Interviewer: The target is a DUF5678 domain-containing protein from Microvirga: MDVSLTSHPVYRAYVIDPNGGILIAHALICQSDDEAISKAKEYATGNAVELWDRGRKIAFIPLGGAPCVIF

The starting design is a 94-residue minibinder: GVDRIERDGDTVKYYRDGKEVLSMALNAEEGYNLAVIFLDKEFFDNHLDAFVDESRKRGFKVYPGGRRIVVIFKETFEEFIKIVAEILDKVLSQ

Predicted complex (target, then binder):
């Protein structure tokens, strides 16, 4: 497969169980890190959320929804 | 060792005796594949070094960062899933 087909980020929001594993993974269709952070906050209702673009950790969103952006 | 592997799309969970020991997210990249491995505290405290060492011995590029590990591999997802099970069997038997 031509890997250049995805010149865009591949955002995933991982709902983190209390032990640190992946409870649920959500694919996000977003055009920017800021948009992805905004969408990822919607999943931080009962668990913390981690937002990644493939191998790049973008943000940690603790339970209660105030994101901690990772530069 | 590992007695159950659950795969839901690109997310994989490894179990021993009904307890999740490790989960990972698989990503396709240009010219390689990438896994993000999510560690619970017990695994991080007790098995991180052994897991990283064994993974590197098998030829993988391994980038630990806290309770997350990024692994670069060229194998198919199916092949890599089995390889991680082998690594866990060795690490958890120590």
């Amino acid at each position: 497969m031509d890997v250049s087909l995805t010149s865009h980020p591949v955002y995933r929001a991982y709902v983190i169980d209390p032990n640190g594993g992946i409870l649920i993974a959500h694919a996000l269709i977003c055009q920017s890190d800021d948009e992805a952070i905004s969408k990822a906050k919607e999943y931080a209702t009962g668990n913390a959320v981690e937002l990644w673009d493939r191998g790049r950790k973008i943000a940690f969103i603790p339970l209660g929804g105030a994101p901690c952006v990772i530069f | 060792g590992v007695d159950r592997i659950e795969r839901d799309g690109d997310t994989v969970k490894y179990y021993r005796d009904g307890k999740e020991v490790l989960s990972m997210a698989l990503n396709a990249e240009e010219g390689y594949n990438l896994a993000v491995i999510f560690l619970d505290k017990e695994f991080f405290d007790n098995h991180l070094d052994a897991f990283v060492d064994e993974s590197r011995k098998r030829g993988f590029k391994v980038y630990p960062g806290g309770r997350r590990i990024v692994v670069i591999f060229k194998e198919t997802f199916e092949e890599f899933i089995k390889i991680v099970a082998e690594i866990l069997d060795k690490v958890l038997s120590q």

What does the site look like?

Designer: The target's strands present Tyr14, Ile16, Ile22 and Trp52 alongside charged Arg12, Glu50 and Lys57. Its loops add Val10, Asp17, Asn19, Arg54 and Gly55, among others. Every structure and binding outcome here is a computer prediction, with nothing measured. Swaps are always in the binder, and each step is compared with the running best.

Interviewer: Is predicted binding enhanced by valine in place of Thr11, on strand 2?

Designer: Yes, greatly, and the swap is kept. Both side chains rest against the target's Ile22. Valine has a methyl where threonine has a hydroxyl, which probably suits that hydrophobic neighbour better.

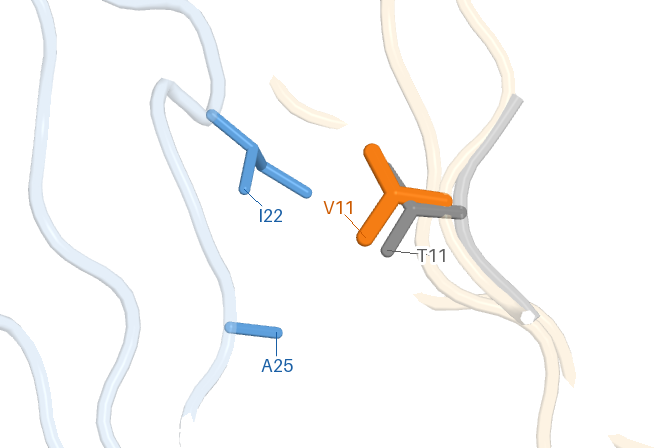
Valine (orange) in place of Thr11 (gray), with the target's Ile22 and Ala25 in blue. Each close-up shows one of several predicted models, with close polar atoms joined by dashes; the text goes by what most predictions agree on, which may be fewer bonds.

Interviewer: Take threonine in place of Asp40, in a loop, with aspartate in place of Gly65, on strand 5. Is that expected to enhance or reduce affinity?

Designer: It is expected to enhance it, and both carry forward. Thr40 settles against the target's Asn19, which aspartate only grazes, while Asp65 forms a salt bridge with the target's Lys57. Binder Phe38 also gains contact with target Gly21. Either swap could be responsible.

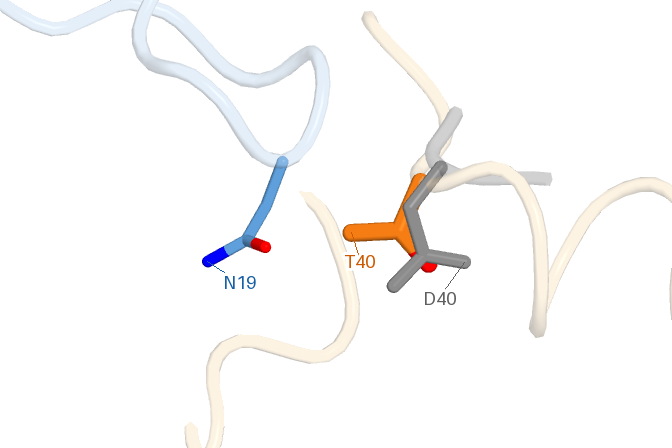
Threonine in place of Asp40, with the target's Asn19.

Interviewer: True or false: arginine in place of Lys13, on strand 2, would outperform the running best.

Designer: False, they are predicted to tie, so lysine stays. Both positive side chains hydrogen-bond to the target's backbone at Ile22 and Leu23, and arginine seems to add nothing.

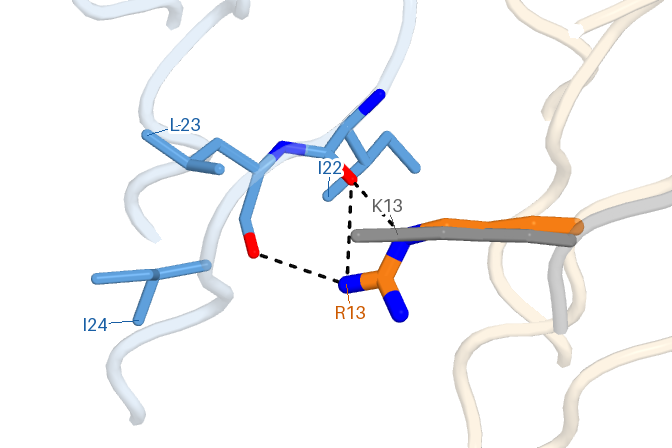
Arginine in place of Lys13, with the target's Ile22, Leu23 and Ile24.

Interviewer: True or false: phenylalanine in place of Val36, on strand 4, strengthens binding.

Designer: False; predicted binding gets much weaker. Valine sits against the target's Trp52, and the larger ring may not fit there. The variant cannot be placed reliably on the target, so crowding is only an inference.

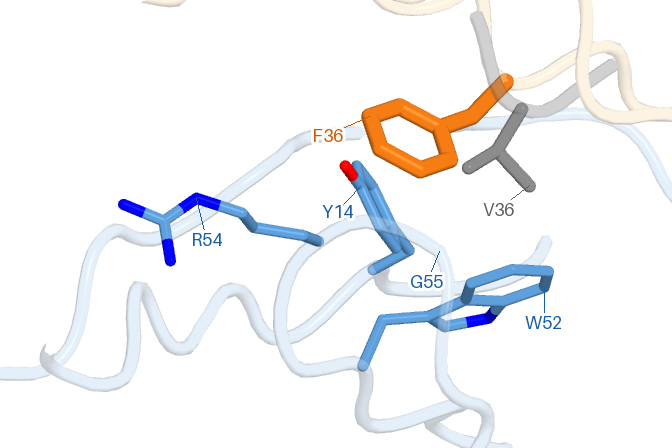
Phenylalanine in place of Val36, with the target's Tyr14, Trp52, Arg54 and Gly55.

Interviewer: Is binding enhanced by asparagine in place of Leu34, also on strand 4?

Designer: No, it is predicted to diminish. Leucine lies against the target's Gly55, whereas asparagine only brushes that residue and its neighbour Arg54. A polar side chain probably covers this loop less well, and some contacts elsewhere disappear too.

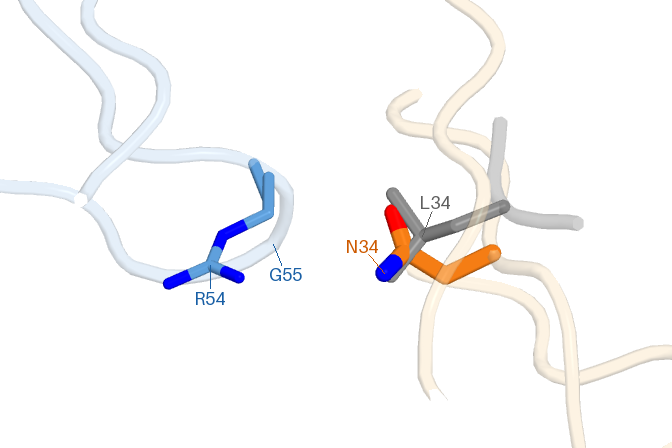
Asparagine in place of Leu34, with the target's Arg54 and Gly55.

Interviewer: Is phenylalanine in place of Leu26, on strand 3, expected to raise or lower affinity?

Designer: It is expected to do neither, so leucine stays. Both residues hydrogen-bond to the target's Arg12 through their own backbone, which may be why the side chain matters little.

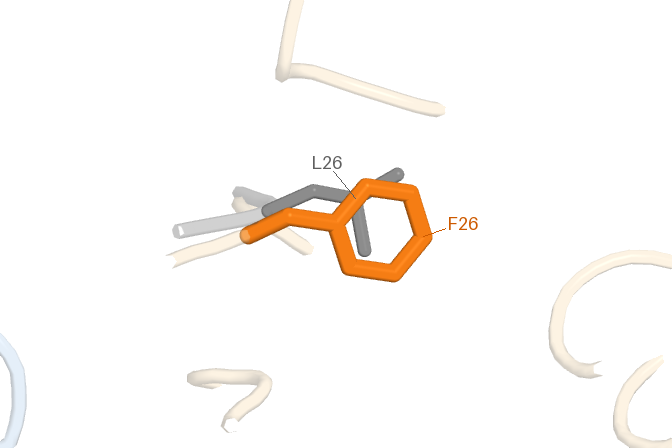
Phenylalanine in place of Leu26, with no target residue near enough to show.

Interviewer: True or false: aspartate in place of Thr40, with proline in place of Asp65, would outperform the running best.

Designer: False, it is predicted to underperform by a wide margin. Asp40 hardly reaches the target's Asn19, and proline gives up the salt bridge to the target's Lys57. Proline may also distort strand 5, though the two swaps' effects cannot be separated.

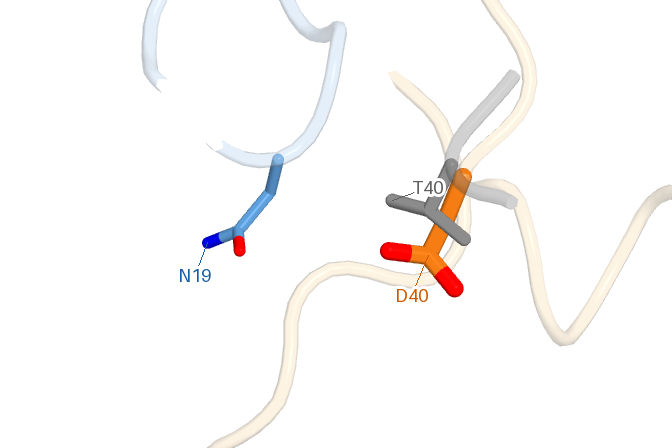
Aspartate in place of Thr40, with the target's Asn19.

Interviewer: True or false: arginine in place of Glu20 and tryptophan in place of Ser23, both on strand 3, strengthen binding.

Designer: False; modelled binding gets far weaker. Arg20 turns a like-charge encounter with the target's Asp17 into a salt bridge. Trp23 keeps the hydrogen bond to the target's Ile22 backbone and spreads over its Asn19, Gly21 and Ile22. These contacts don't explain the drop, although binder Lys13 and Thr40 lose contacts with the same loop.

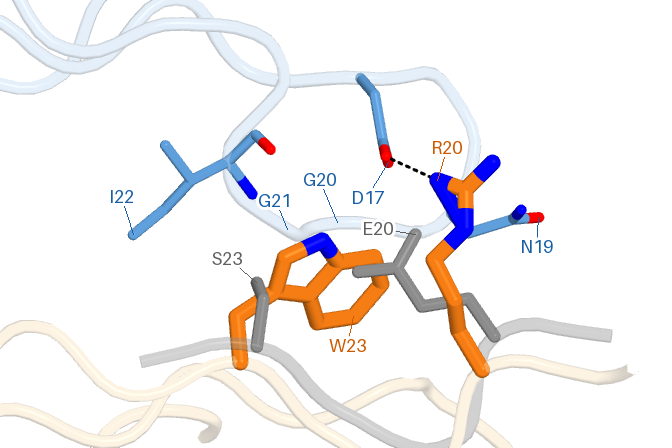
Tryptophan in place of Ser23 and arginine in place of Glu20, with the target's Asp17 and Asn19 through Ile22.

Interviewer: Is binding enhanced by two loop swaps, proline in place of Glu30 and glutamine in place of Arg67?

Designer: No, the prediction is essentially unaltered, and neither is kept. Proline loses glutamate's hydrogen bond to the target's Thr6, while glutamine, like arginine, only skims the target's Asn19 and Gly20. New hydrogen bonds elsewhere to the target's backbone may compensate.

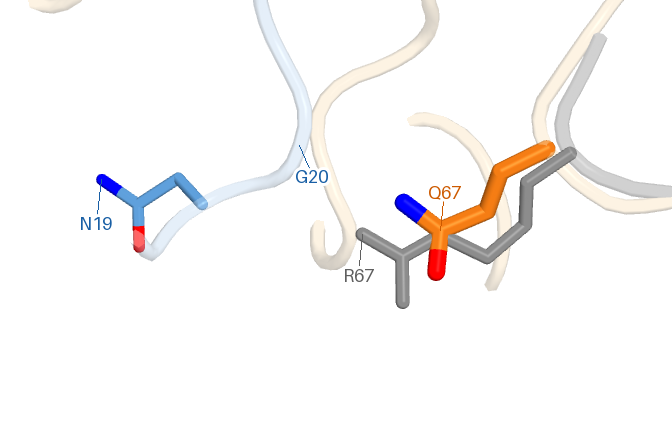
Glutamine in place of Arg67, with the target's Asn19 and Gly20.

Interviewer: Is leucine in place of Asn27, on strand 3, expected to enhance or reduce affinity?

Designer: It is expected to enhance it, and this becomes the running best. Asparagine hydrogen-bonds to the target's Arg12, whereas leucine nestles among the target's Val10, Arg12 and Arg54. Arginine's carbon stem offers nonpolar surface, which probably suits leucine. Binder Leu34 and Val70 gain packing too, although binder Glu29 loses its salt bridge to target Arg54.

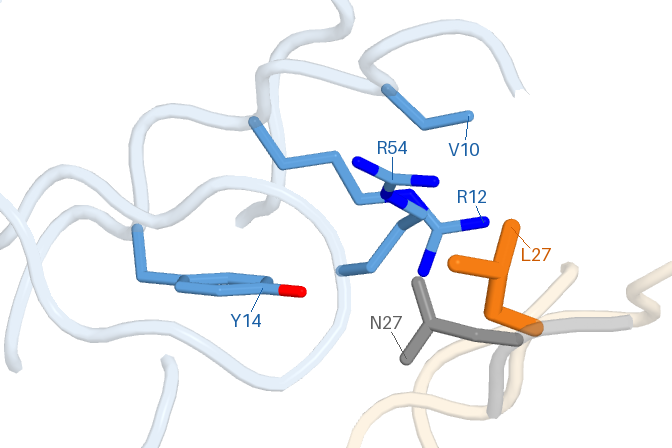
Leucine in place of Asn27, with the target's Val10, Arg12, Tyr14 and Arg54.

Interviewer: True or false: arginine in place of Lys13, now with alanine in place of Ser93 on helix 2, would beat the running best.

Designer: False, the prediction is a tie, and neither is kept. Arginine loses lysine's salt bridge with the target's Asp17 but adds a hydrogen bond to the target's Leu23 backbone, perhaps an even trade. Position 93 makes no lasting target contact either way.

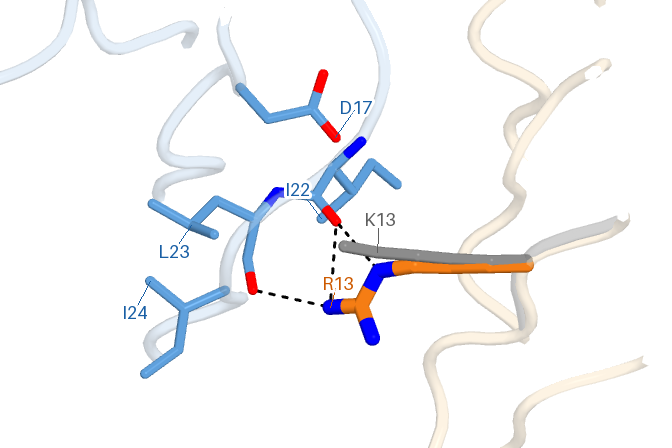
Arginine in place of Lys13, with the target's Asp17, Ile22, Leu23 and Ile24.

Interviewer: True or false: threonine in place of Val36, with serine in place of Val70 on strand 6, strengthens binding.

Designer: False; computed binding gets weaker. Thr36 still meets the target's Trp52, but Ser70 largely loses valine's contact with that ring and with target Gly55. Both swaps put hydroxyls on a patch that seems to prefer hydrocarbon, so either could contribute.

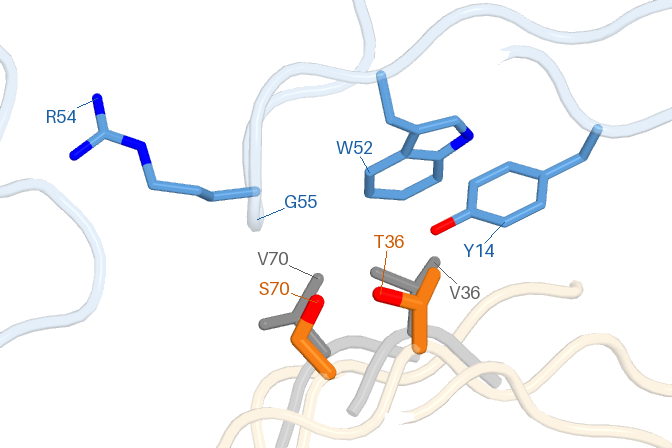
Threonine in place of Val36 and serine in place of Val70, with the target's Tyr14, Trp52, Arg54 and Gly55.

Interviewer: Is binding enhanced by alanine in place of Val11 together with arginine in place of Leu27?

Designer: No, it is predicted to diminish sharply, and no dependable bound arrangement emerges. Alanine may be too short to cover the target's Ile22 as valine does, and arginine may be repelled by the target's Arg12 and Arg54, where leucine fits. Both explanations are tentative.

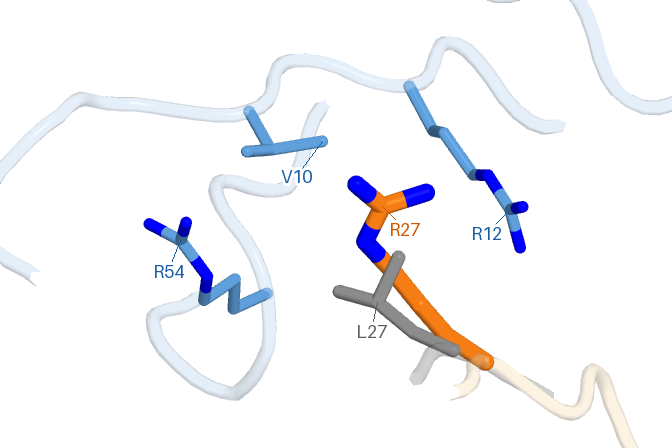
Arginine in place of Leu27, with the target's Val10, Arg12 and Arg54.

Interviewer: Is threonine in place of Ser23 expected to raise or lower affinity?

Designer: Neither is expected, so serine stays. Threonine preserves the hydrogen bond to the target's Ile22 backbone. It adds packing against the target's Gly21 and Ile22, apparently without net benefit.

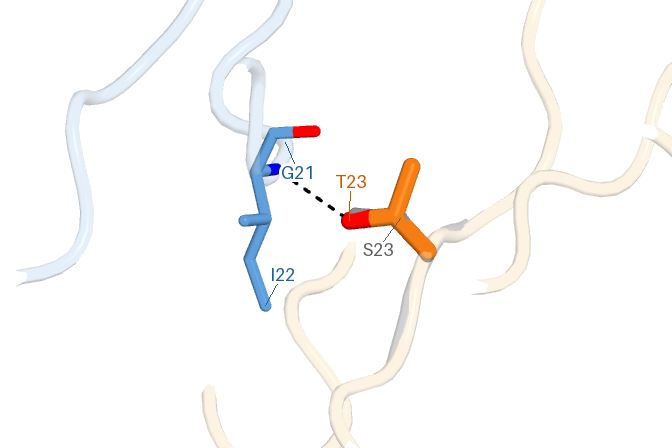
Threonine in place of Ser23, with the target's Gly21 and Ile22.

Interviewer: True or false: proline in place of Glu20 would outperform the running best.

Designer: False, they are modelled as level, and glutamate stays. Proline removes a negative charge near the target's Asp17 and touches the target's Asn19. Binder Thr40 loses its own contact with that asparagine, possibly cancelling any gain.

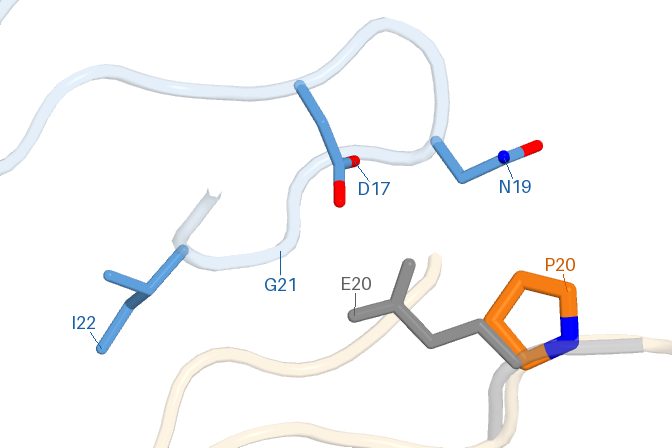
Proline in place of Glu20, with the target's Asp17, Asn19, Gly21 and Ile22.

Interviewer: True or false: isoleucine in place of Leu34 strengthens binding.

Designer: False; predicted binding is essentially unchanged, so leucine remains. Leucine covers the target's Arg54 and Gly55, and isoleucine keeps only the arginine contact. Given the asparagine result, hydrophobic character seems to matter more here than exact shape.

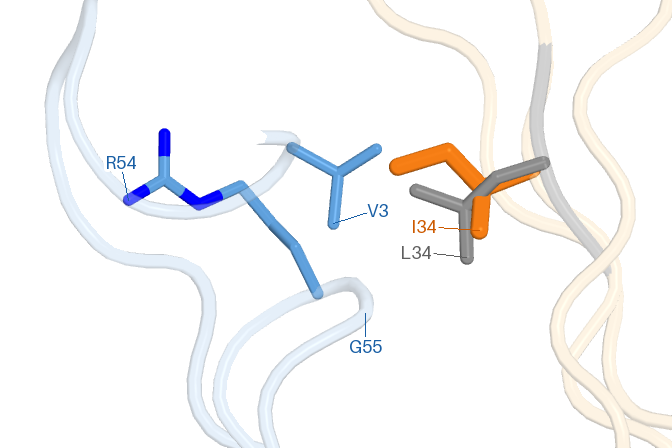
Isoleucine in place of Leu34, with the target's Val3, Arg54 and Gly55.

Interviewer: Is binding enhanced by tyrosine in place of Arg68, on strand 6?

Designer: No, predicted binding is greatly diminished. Arginine forms a salt bridge with the target's Glu50 and leans on its Trp52. Tyrosine touches both, plus target Lys57, and hydrogen-bonds to the glutamate. It is uncharged, however, so the missing salt bridge is the likely cost.

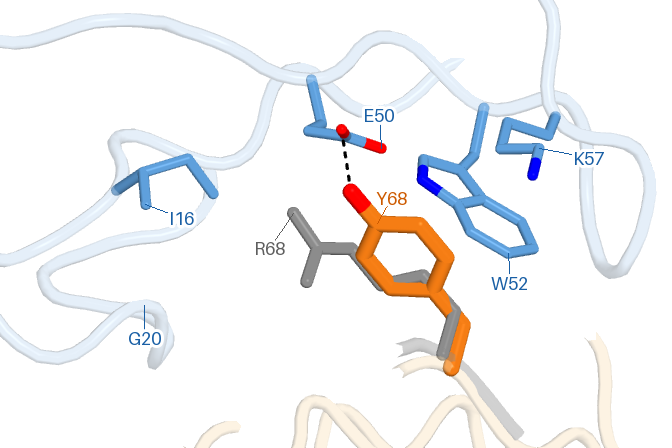
Tyrosine in place of Arg68, with the target's Ile16, Gly20, Glu50, Trp52 and Lys57.

Interviewer: Is lysine in place of Asp65 expected to enhance or reduce affinity?

Designer: It is expected to reduce it. Lysine reaches the target's Trp52 and hydrogen-bonds to its Gly55 backbone, but the salt bridge to target Lys57 is gone. Since this swap comes alone, it suggests that the charge pairing is worth more than those replacements.

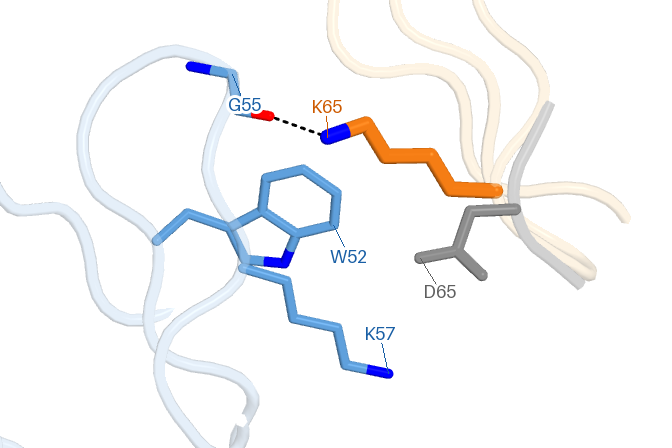
Lysine in place of Asp65, with the target's Trp52, Gly55 and Lys57.

Interviewer: Which design is best overall?

Designer: The one with valine in place of Thr11, leucine in place of Asn27, threonine in place of Asp40 and aspartate in place of Gly65. It is predicted to bind far better than the start, and its interface is modelled with confidence.

Its sequence is: GVDRIERDGDVVKYYRDGKEVLSMALLAEEGYNLAVIFLTKEFFDNHLDAFVDESRKRGFKVYPDGRRIVVIFKETFEEFIKIVAEILDKVLSQ

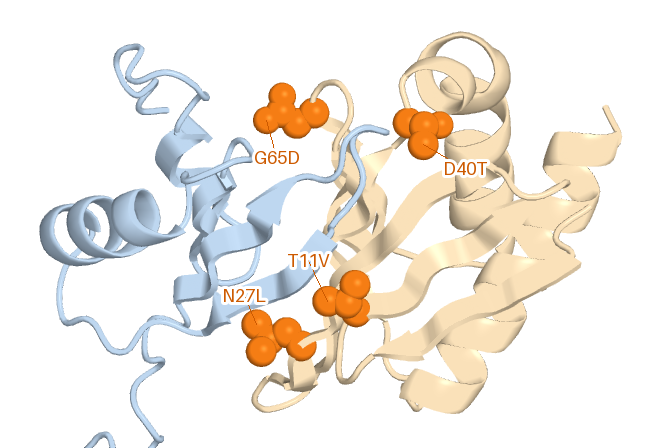
The whole final complex, with the target pale blue, the binder pale orange and side chains that differ from the start as orange spheres.

Interviewer: What does this target want from a binder?

Designer: The predictions favor moderately sized hydrophobic side chains across the binder's strands. Val11 meets the target's Ile22, and Leu27 fits among the target's Val10, Arg12 and Arg54. Leucine or isoleucine at 34 covers that same Arg54, while binder Val36 and Val70 rest against the target's Trp52. Binder Phe38 spans the target's Tyr14, Ile16 and Ile22, though no swap tests it.

Around that core, they favor complementary charges, with Arg68 facing the target's Glu50 and Asp65 facing its Lys57. Threonine at 40 may help against the target's Asn19, but it is never changed alone. Lysine or arginine at 13 and serine or threonine at 23 serve about equally in bonding to the target's backbone.

They disfavor a bulky ring at 36, polar replacements within the hydrophobic patch, and losing the charge at 65 or 68. Extra contacts alone are a poor guide: tyrosine at 68, and arginine at 20 combined with tryptophan at 23, touch more of the target yet are predicted to bind far more weakly.